Nanobody substitutions against the Smr domain-containing protein of Dielma fastidiosa

A tyrosine on a helix was the most distinctive residue of this site, offering both an aromatic face to pack against and a hydroxyl for hydrogen bonding. Near it ran the N-terminal strand of the target, an Smr domain-containing protein from Dielma fastidiosa. All structures and binding outcomes described here were computed, and none came from an assay.

Target sequence: MRKTIDLHGCLTSQAKAYLLKTLDSCPSSVSELVVIHGSNHGDKLAQLVRKQIKHPRISKIFLTMNPGETILELKAVKTGIKK

Starting nanobody: QVQLQESGGGLVQAGGSLRLSCAASERLDSFSIVGWFRQGPGKEREFAAAINWFFGRTYYADSVKGRFTISRDNDKNTVYLQMNSLKPDDTAVYYCAASLDDILERFRRGEGDNYWGQGTQVTVSS

This is the structural model for those sequences.
């Protein structure tokens, strides 16, 4: 299953917070997170997504033919429920 | 499986108010956009209102803007639709919907992998 988020219009700090929250709450059934970031703000959002973000759900980072998006392959280990 | 359940529908006189609720079997903060659609007699299902869960930004169809208010309560895992100044034309089955994607245009068209409730009937008498 695939989830898509769009970081356009976000400050880098807002984008980081949104991306991390998305990864924290993302259902275990979601195997790919498509992140639309564009090239706004001097590619800072692209660098955040491709090079700077760290999260245990991320297994691989893929580029596509669209330079304004990045795909994060997600591990299937998070259940979304913690006790 | 995500299950959405609407409540709060019923019969109301024109000019009256109703508040719809939608509860979910999964955390709503795992979705990006949550909202409401409606289907009136002999009409296609149409977008009414949406909220972006993370940012809290709200969006409305022109036909309900100023009369309906969407809101969320993350602690209660619930989304609400406050409907004021109801008109007979608001008579419809109202559906809760949730999307993993934060692309409003996809949500508004009812496209993609939206999760849907069973619907609750709202009837506005003249």
């Amino acid at each position: 299953m695939r989830k898509t988020i769009d970081l356009h219009g976000c400050l880098t700090s807002q984008a980081k917070a949104y991306l991390l929250k998305t990864l924290d709450s993302c259902p275990s059934s979601v195997s790919e997170l498509v992140v639309i970031h564009g090239s706004n703000h001097g590619d800072k959002l692209a660098q955040l997504v491709r090079k700077q973000i760290k999260h245990p759900r991320i297994s691989k980072i893929f580029l596509t033919m669209n330079p304004g998006e990045t795909i994060l392959e997600l591990k299937a280990v998070k259940t979304g429920i913690k006790k | 499986q995500v299950q959405l359940q609407e409540s709060g529908g019923g019969l109301v006189q024109a000019g009256g108010s109703l508040r719809l609720s939608c509860a979910a079997s999964e955390r709503l903060d795992s979705f990006s956009i949550v909202g409401w659609f409606r289907q009136g007699p002999g009409k296609e299902r149409e977008f009414a209102a949406a909220i972006n869960w993370f940012f809290g930004r709200t969006y409305y169809a022109d036909s309900v803007k100023g009369r309906f208010t969407i809101s969320r309560d993350n602690d209660k895992n619930t989304v609400y639709l406050q409907m004021n100044s109801l008109k007979p034309d608001d008579t419809a089955v109202y559906y809760c919907a949730a999307s993993l994607d934060d692309i409003l245009e996809r949500f508004r068209r009812g496209e993609g992998d939206n999760y849907w409730g069973q619907g609750t009937q709202v009837t506005v008498s003249s």

Numbering is sequential along each chain and follows no antibody scheme. In the starting model, the binder's CDR3 lay along the target strand, with Leu100 against Met1, Lys3 and Pro27, Asp101 and Ile103 against Thr4, and Asp102 reaching across to the tyrosine, Tyr18. From CDR2, Phe54 and Phe55 packed on that same tyrosine. From CDR1, Asp29 formed a salt bridge with the target's Lys21, and Ser30 bonded through its backbone to Lys3. Each variant was made from the best design so far, called the reference, and compared with it. All substitutions were in the binder.

1. The predicted effect of D29Y+D102S was much weaker binding. Asp29 had paired with the target's Lys21, while Asp102 had packed on Ile5 and Asp6 and hydrogen-bonded to Tyr18 and the backbones of Thr4 and Asp6. The variant could not be placed on the target with confidence. Two carboxylates were removed together, so neither loss could be blamed alone.

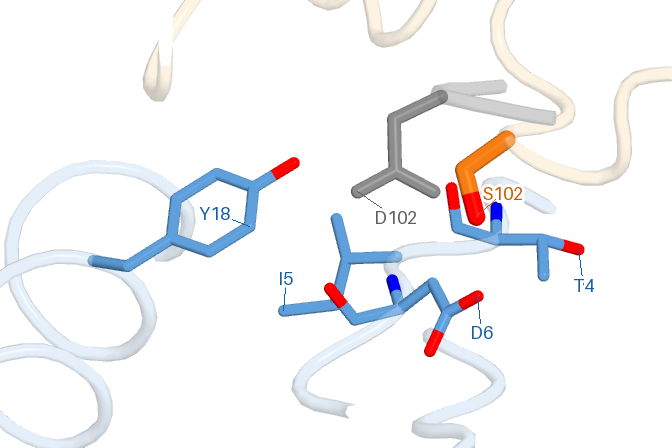
D102S beside the target's Thr4, Ile5, Asp6 and Tyr18, with the old side chain gray, the new one orange and target residues blue. In every panel, a dashed line is a polar contact in that particular model; the discussion ignores those that don't recur across predictions.

2. D102H was predicted to lower affinity sharply, and it gave no reliable complex. This variant isolated position 102 in CDR3. A carboxylate can accept hydrogen bonds from several directions, plausibly serving the target's Asp6 backbone and Tyr18 hydroxyl at once. A bulkier, mostly neutral imidazole probably could not do both jobs.

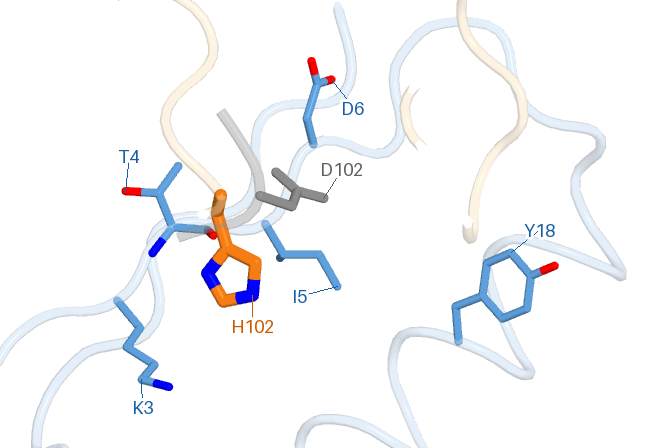
D102H with the target's Lys3, Thr4, Ile5, Asp6 and Tyr18.

3. With F54L, the reference remained by far the better predicted binder. The CDR2 phenylalanine had rested on Ala17, Tyr18 and Lys21 of the target helix, and the leucine variant found no dependable pose. Leucine is also hydrophobic, so that property alone seemed insufficient here. Shape may have mattered, but the contacts did not reveal how.

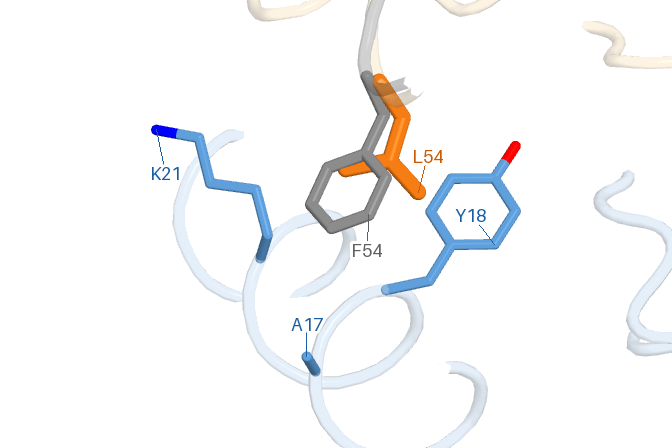
F54L laid onto the reference pose, near the target's Ala17, Tyr18 and Lys21.

4. The expected result of D29Y+S32P was far weaker binding, without a trustworthy pose. Both substitutions lay in CDR1. Tyrosine removed the charge that had paired with the target's Lys21, and proline replaced a serine that only grazed Lys3, Thr4, Ile5 and Tyr18. Proline restricts the backbone and may have distorted the loop, although its share was not separable.

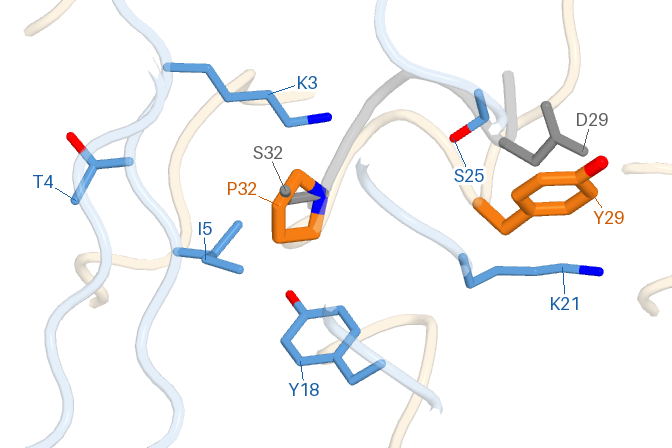
D29Y+S32P with the target's Lys3, Thr4, Ile5, Tyr18, Lys21 and Ser25.

5. S32L+D102R cut predicted affinity heavily, and the binding geometry became uncertain. Leucine added bulk to CDR1 close to the target strand. Arginine reversed the charge at 102, putting a hydrogen-bond donor where aspartate had apparently been an acceptor for the target's Asp6 backbone and Tyr18. Either substitution could have been responsible.

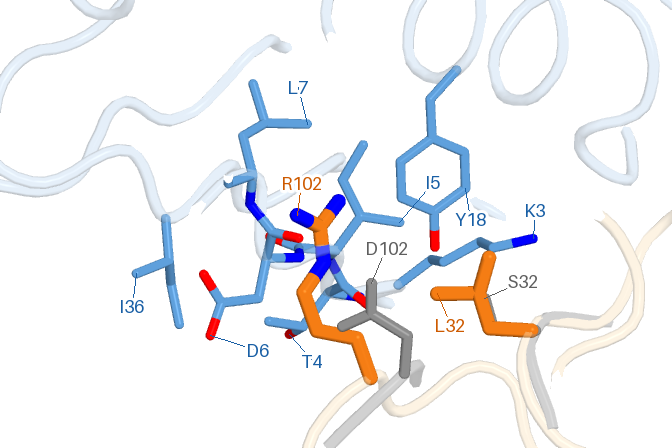
S32L+D102R laid onto the reference pose, near the target's Lys3 to Leu7, Tyr18 and Ile36.

6. With D101H, the reference was far outperformed in predicted binding, and this variant replaced it. Asp101 in CDR3 had packed on the target's Thr4 and bonded to its backbone. His101 bonded to the Thr4 side chain instead and packed on both Lys3 and Thr4. The binder's Ser32 and the backbone of Leu100 gained hydrogen bonds to the Thr4 backbone, while Leu100 left Pro27 and Asp102 stopped packing on Asp6. Histidine seemed to let the loop settle into closer pairing with the strand.

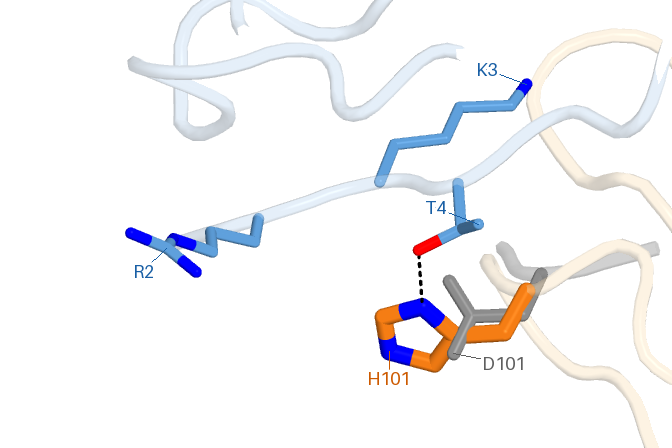
D101H with the target's Arg2, Lys3 and Thr4.

7. The modelled effect of H101R was a large loss of binding. Histidine's packing on the target's Lys3 and its bond to Thr4 gave way to a complex that could not be modelled confidently. Arginine is longer and carries a full positive charge, which may have suited the neighbouring Arg2 and Lys3 of the target poorly.

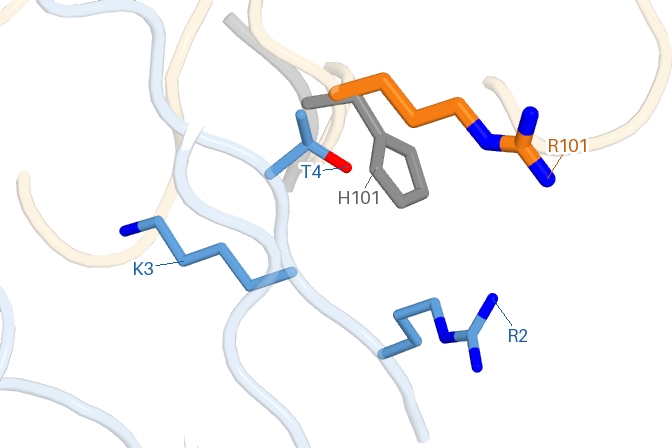
H101R with the target's Arg2, Lys3 and Thr4.

8. D102I lowered computed affinity steeply and left no convincing pose. Asp102 had packed on the target's Ile5, which might seem a natural partner for isoleucine. However, a hydrocarbon side chain cannot hydrogen-bond to Tyr18 or the Asp6 backbone, suggesting that the position needed polar contacts more than extra hydrophobic surface.

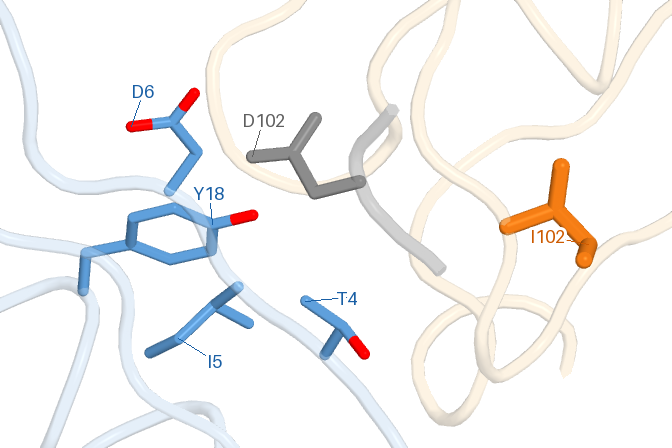
D102I laid onto the reference pose, near the target's Thr4, Ile5, Asp6 and Tyr18.

9. Against S30L+S32W, the reference was expected to bind much better. In CDR1, Ser30 had touched the target's Pro27 and bonded through its backbone to Lys3, while Ser32 had bonded to the Thr4 backbone. The variant had no well-defined placement. Two large hydrophobic side chains may have crowded the strand, and the hydroxyl at 32 was gone.

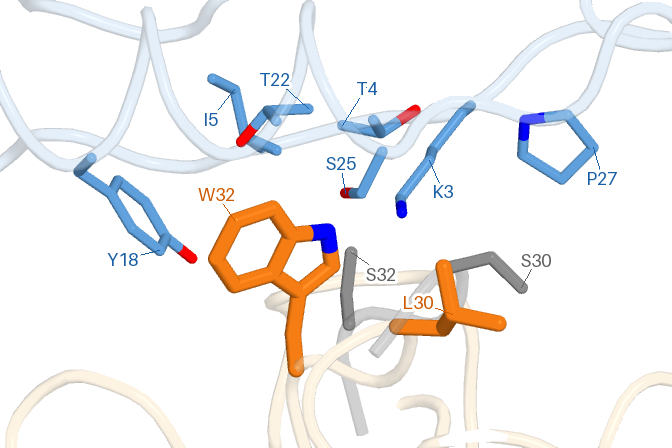
S30L+S32W with the target's Lys3, Thr4, Ile5, Tyr18, Thr22, Ser25 and Pro27.

10. The predicted consequence of D29Y+S32V was much weaker binding, although a pose was retained. Asp29 had held the target's Lys21 by a salt bridge and Ser25 by a backbone hydrogen bond, whereas Tyr29 merely packed on Ser25. Val32 touched Lys3 but lost serine's bond to the Thr4 backbone. The binder's Asp102 regained packing on Asp6. Overall, CDR1 had traded polar bonds for packing, apparently a poor exchange.

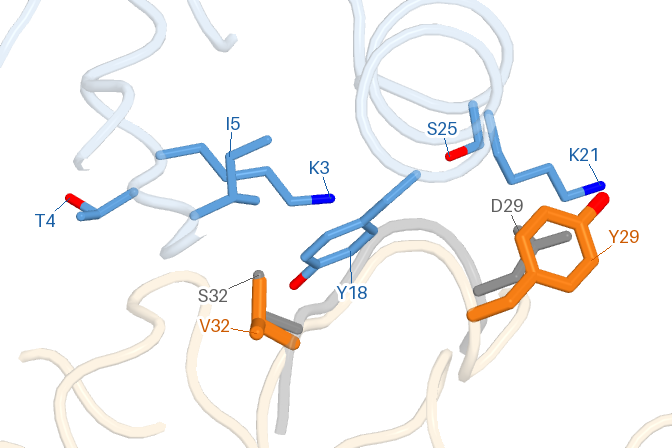
D29Y+S32V with the target's Lys3, Thr4, Ile5, Tyr18, Lys21 and Ser25.

11. L100D+D102S greatly reduced modelled affinity, and no credible complex emerged. Leu100 had nestled against the target's Met1, Lys3 and Val30, a largely nonpolar surface on which a carboxylate would probably be costly to bury. Serine at 102 was shorter than aspartate and uncharged. Both CDR3 positions changed together, so their effects stayed entangled.

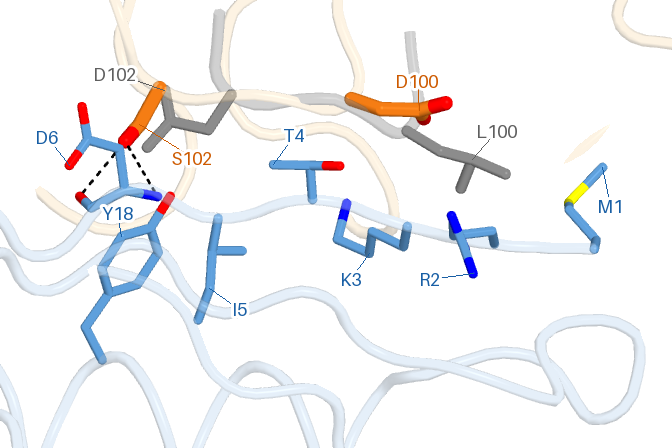
D102S+L100D with the target's Met1 to Asp6 and Tyr18.

12. With L100I, the reference was still the better predicted binder, by a more moderate margin. Isoleucine kept the target's Met1 and Lys3 but lost Val30 and the backbone pairing with Thr4. The binder's Ser32 also lost its Thr4 bond, Ser30 left Pro27, and His101 switched from the Thr4 side chain to its backbone. New packing of Asp102 on Tyr18 did not compensate. Branching next to the backbone may have shifted the loop.

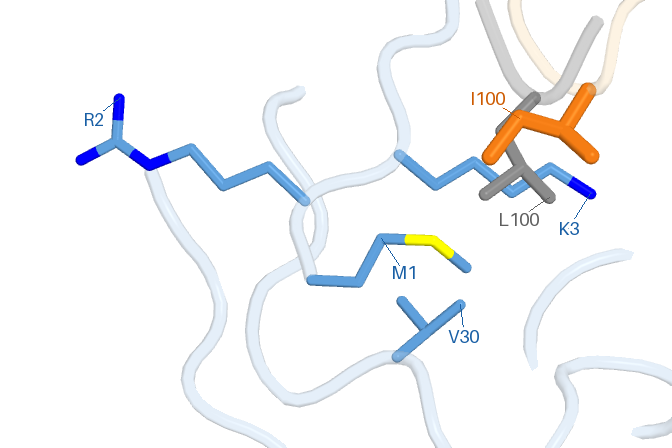
L100I with the target's Met1, Arg2, Lys3 and Val30.

13. The predicted effect of S30G+F55L was stronger binding, and the variant became the reference. Gly30 in CDR1 gave up the target's Pro27 but kept the bond to Lys3, which required only backbone. Leu55 in CDR2 packed on Cys10 and Tyr18, as phenylalanine had. The binder's Asn52 gained a hydrogen bond to Tyr18, and Asp102 packed on Asp6 again. Smaller side chains may have allowed a closer approach, but neither substitution was tested alone.

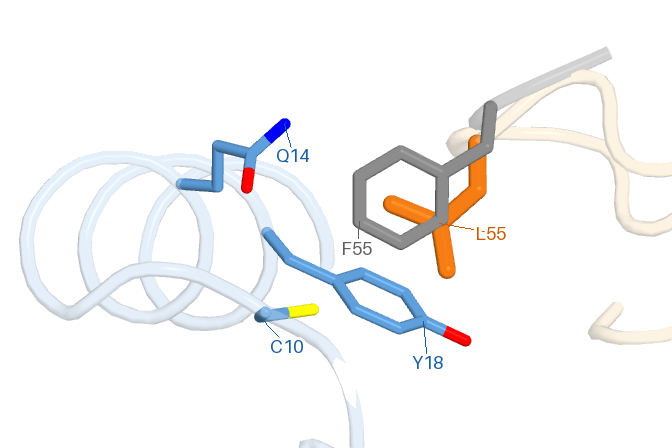
F55L with the target's Cys10, Gln14 and Tyr18.

14. F31K+F54L brought predicted affinity far down, with no secure pose. Phe31 in CDR1 had only brushed the target's Lys3, and lysine put a like charge near it. Phe54 had covered Ala17, Tyr18 and Lys21. Since F54L alone had been very damaging in variant 3, little could be concluded about position 31.

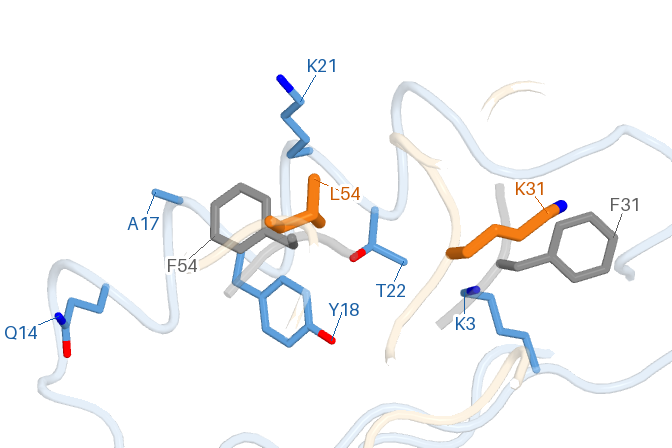
F54L+F31K with the target's Lys3, Gln14, Ala17, Tyr18, Lys21 and Thr22.

15. F54R+Y115K left the reference far ahead in expected binding, and the variant could not be positioned reliably. Arginine replaced nonpolar packing on the target helix with a positive charge near Lys21, a plausible source of repulsion. Tyr115 in CDR3 had made only marginal contact with the target's Met1, though a role in supporting its own loop could not be excluded.

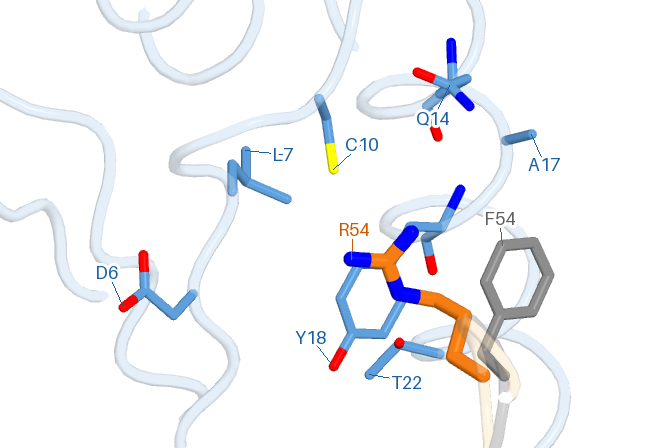
F54R laid onto the reference pose, near the target's Asp6, Leu7, Cys10, Gln14, Ala17, Tyr18 and Thr22.

16. The computed effect of H101R, now made on the reference carrying Gly30 and Leu55, was again much weaker predicted binding with an unresolved pose. His101 here had packed on the target's Arg2 as well as Lys3 and Thr4. The repeat supported the inference that a compact, mostly neutral ring suited this basic stretch better than a long cation.

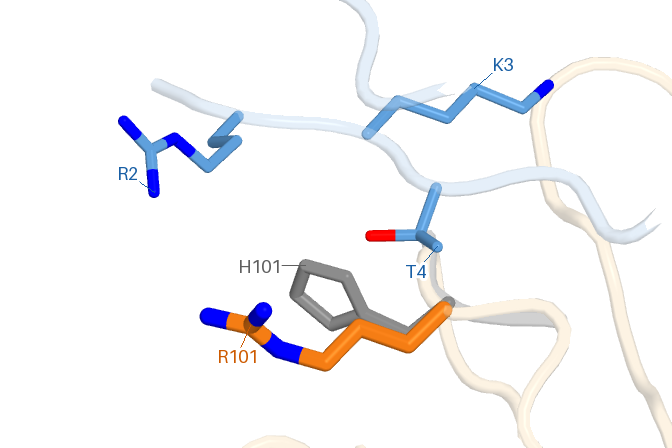
H101R beside the target's Arg2, Lys3 and Thr4.

17. N52T+F54I lowered predicted affinity. In CDR2, Thr52 lost asparagine's hydrogen bond to the target's Tyr18 and made no lasting contact of its own. Ile54 kept Tyr18 and Lys21 but exchanged Ala17 for Thr22. The binder's Leu55 left Cys10, and Asp29 gained packing on Ser25. The missing Tyr18 bond was a plausible cost, though this pair alone could not establish that.

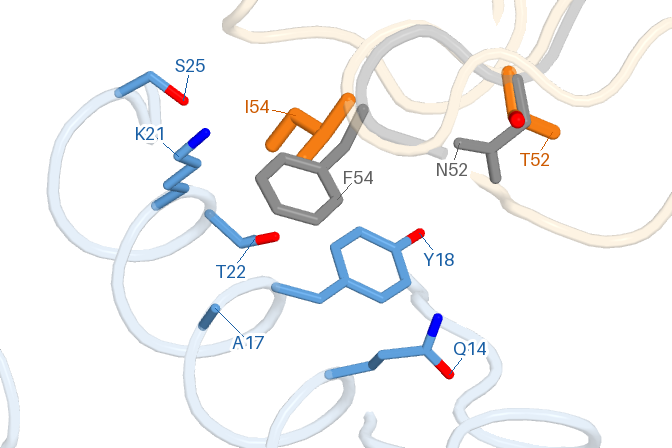
F54I+N52T with the target's Gln14, Ala17, Tyr18, Lys21, Thr22 and Ser25.

18. With F54I+D102E, the reference was outperformed in predicted binding, and both substitutions were kept. Ile54 again packed on the target's Tyr18, Lys21 and Thr22, with Asp29 gaining packing on Ser25 and Leu55 leaving Cys10. Glu102 preserved all of aspartate's contacts and added packing on Tyr18. The binder's Arg57 formed new hydrogen bonds to the backbones of His8 and Gly9. Glutamate apparently offered extra reach without sacrificing the carboxylate. The result also cast suspicion on N52T in variant 17, although neither F54I nor D102E had been isolated.

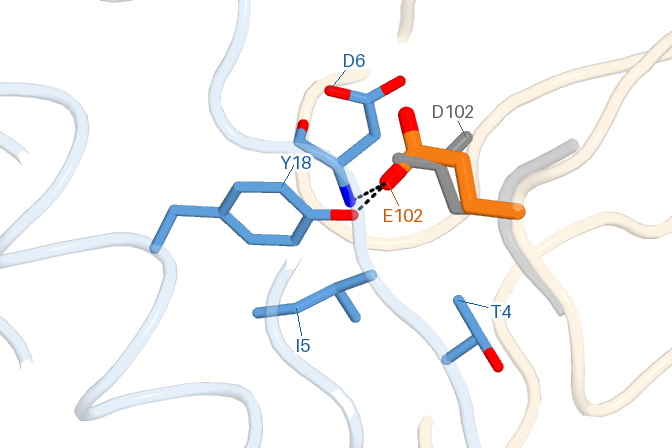
D102E with the target's Thr4, Ile5, Asp6 and Tyr18.

Variant 18 was the best design overall, carrying S30G+F54I+F55L+D101H+D102E. Its interface was modelled with confidence, and its predicted binding was far stronger than that of the starting nanobody.

Final sequence: QVQLQESGGGLVQAGGSLRLSCAASERLDGFSIVGWFRQGPGKEREFAAAINWILGRTYYADSVKGRFTISRDNDKNTVYLQMNSLKPDDTAVYYCAASLHEILERFRRGEGDNYWGQGTQVTVSS

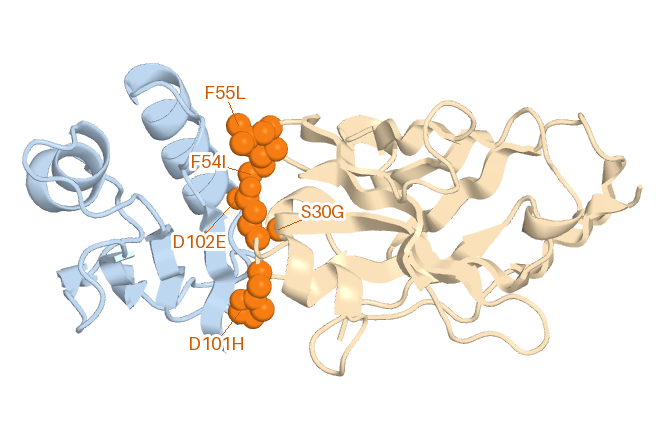
The whole final complex, with the target pale blue, the binder pale orange and side chains that differ from the start as orange spheres.

The predictions favored a binder that paired with the target's N-terminal strand around Thr4 while surrounding Tyr18. CDR3 carried much of this interface. Position 100 preferred leucine to isoleucine against the target's Met1, Lys3 and Val30. Position 101 preferred histidine to aspartate or arginine. Position 102 appeared to need a carboxylate, aspartate or glutamate, linking the target's Asp6 backbone to Tyr18.

In CDR2, the models favored keeping Asn52 as a hydrogen-bond partner for the target's Tyr18, with hydrophobic side chains at 54 and 55 and Arg57 reaching the His8 and Gly9 loop. Position 54 accepted phenylalanine or isoleucine but not leucine, a distinction the contacts left unexplained. In CDR1, they favored small residues near the strand, glycine or serine at 30 and serine at 32. Asp29 was also retained, although in the final model it contacted the target's Ser25 and no longer showed the Lys21 salt bridge.

The clearest things to avoid, by these predictions, were removing the carboxylate at 102, arginine at 101 and leucine at 54. Bulky or nonpolar replacements in CDR1, and charges at 54 or 100, also looked unfavorable, but that evidence came only from combined substitutions.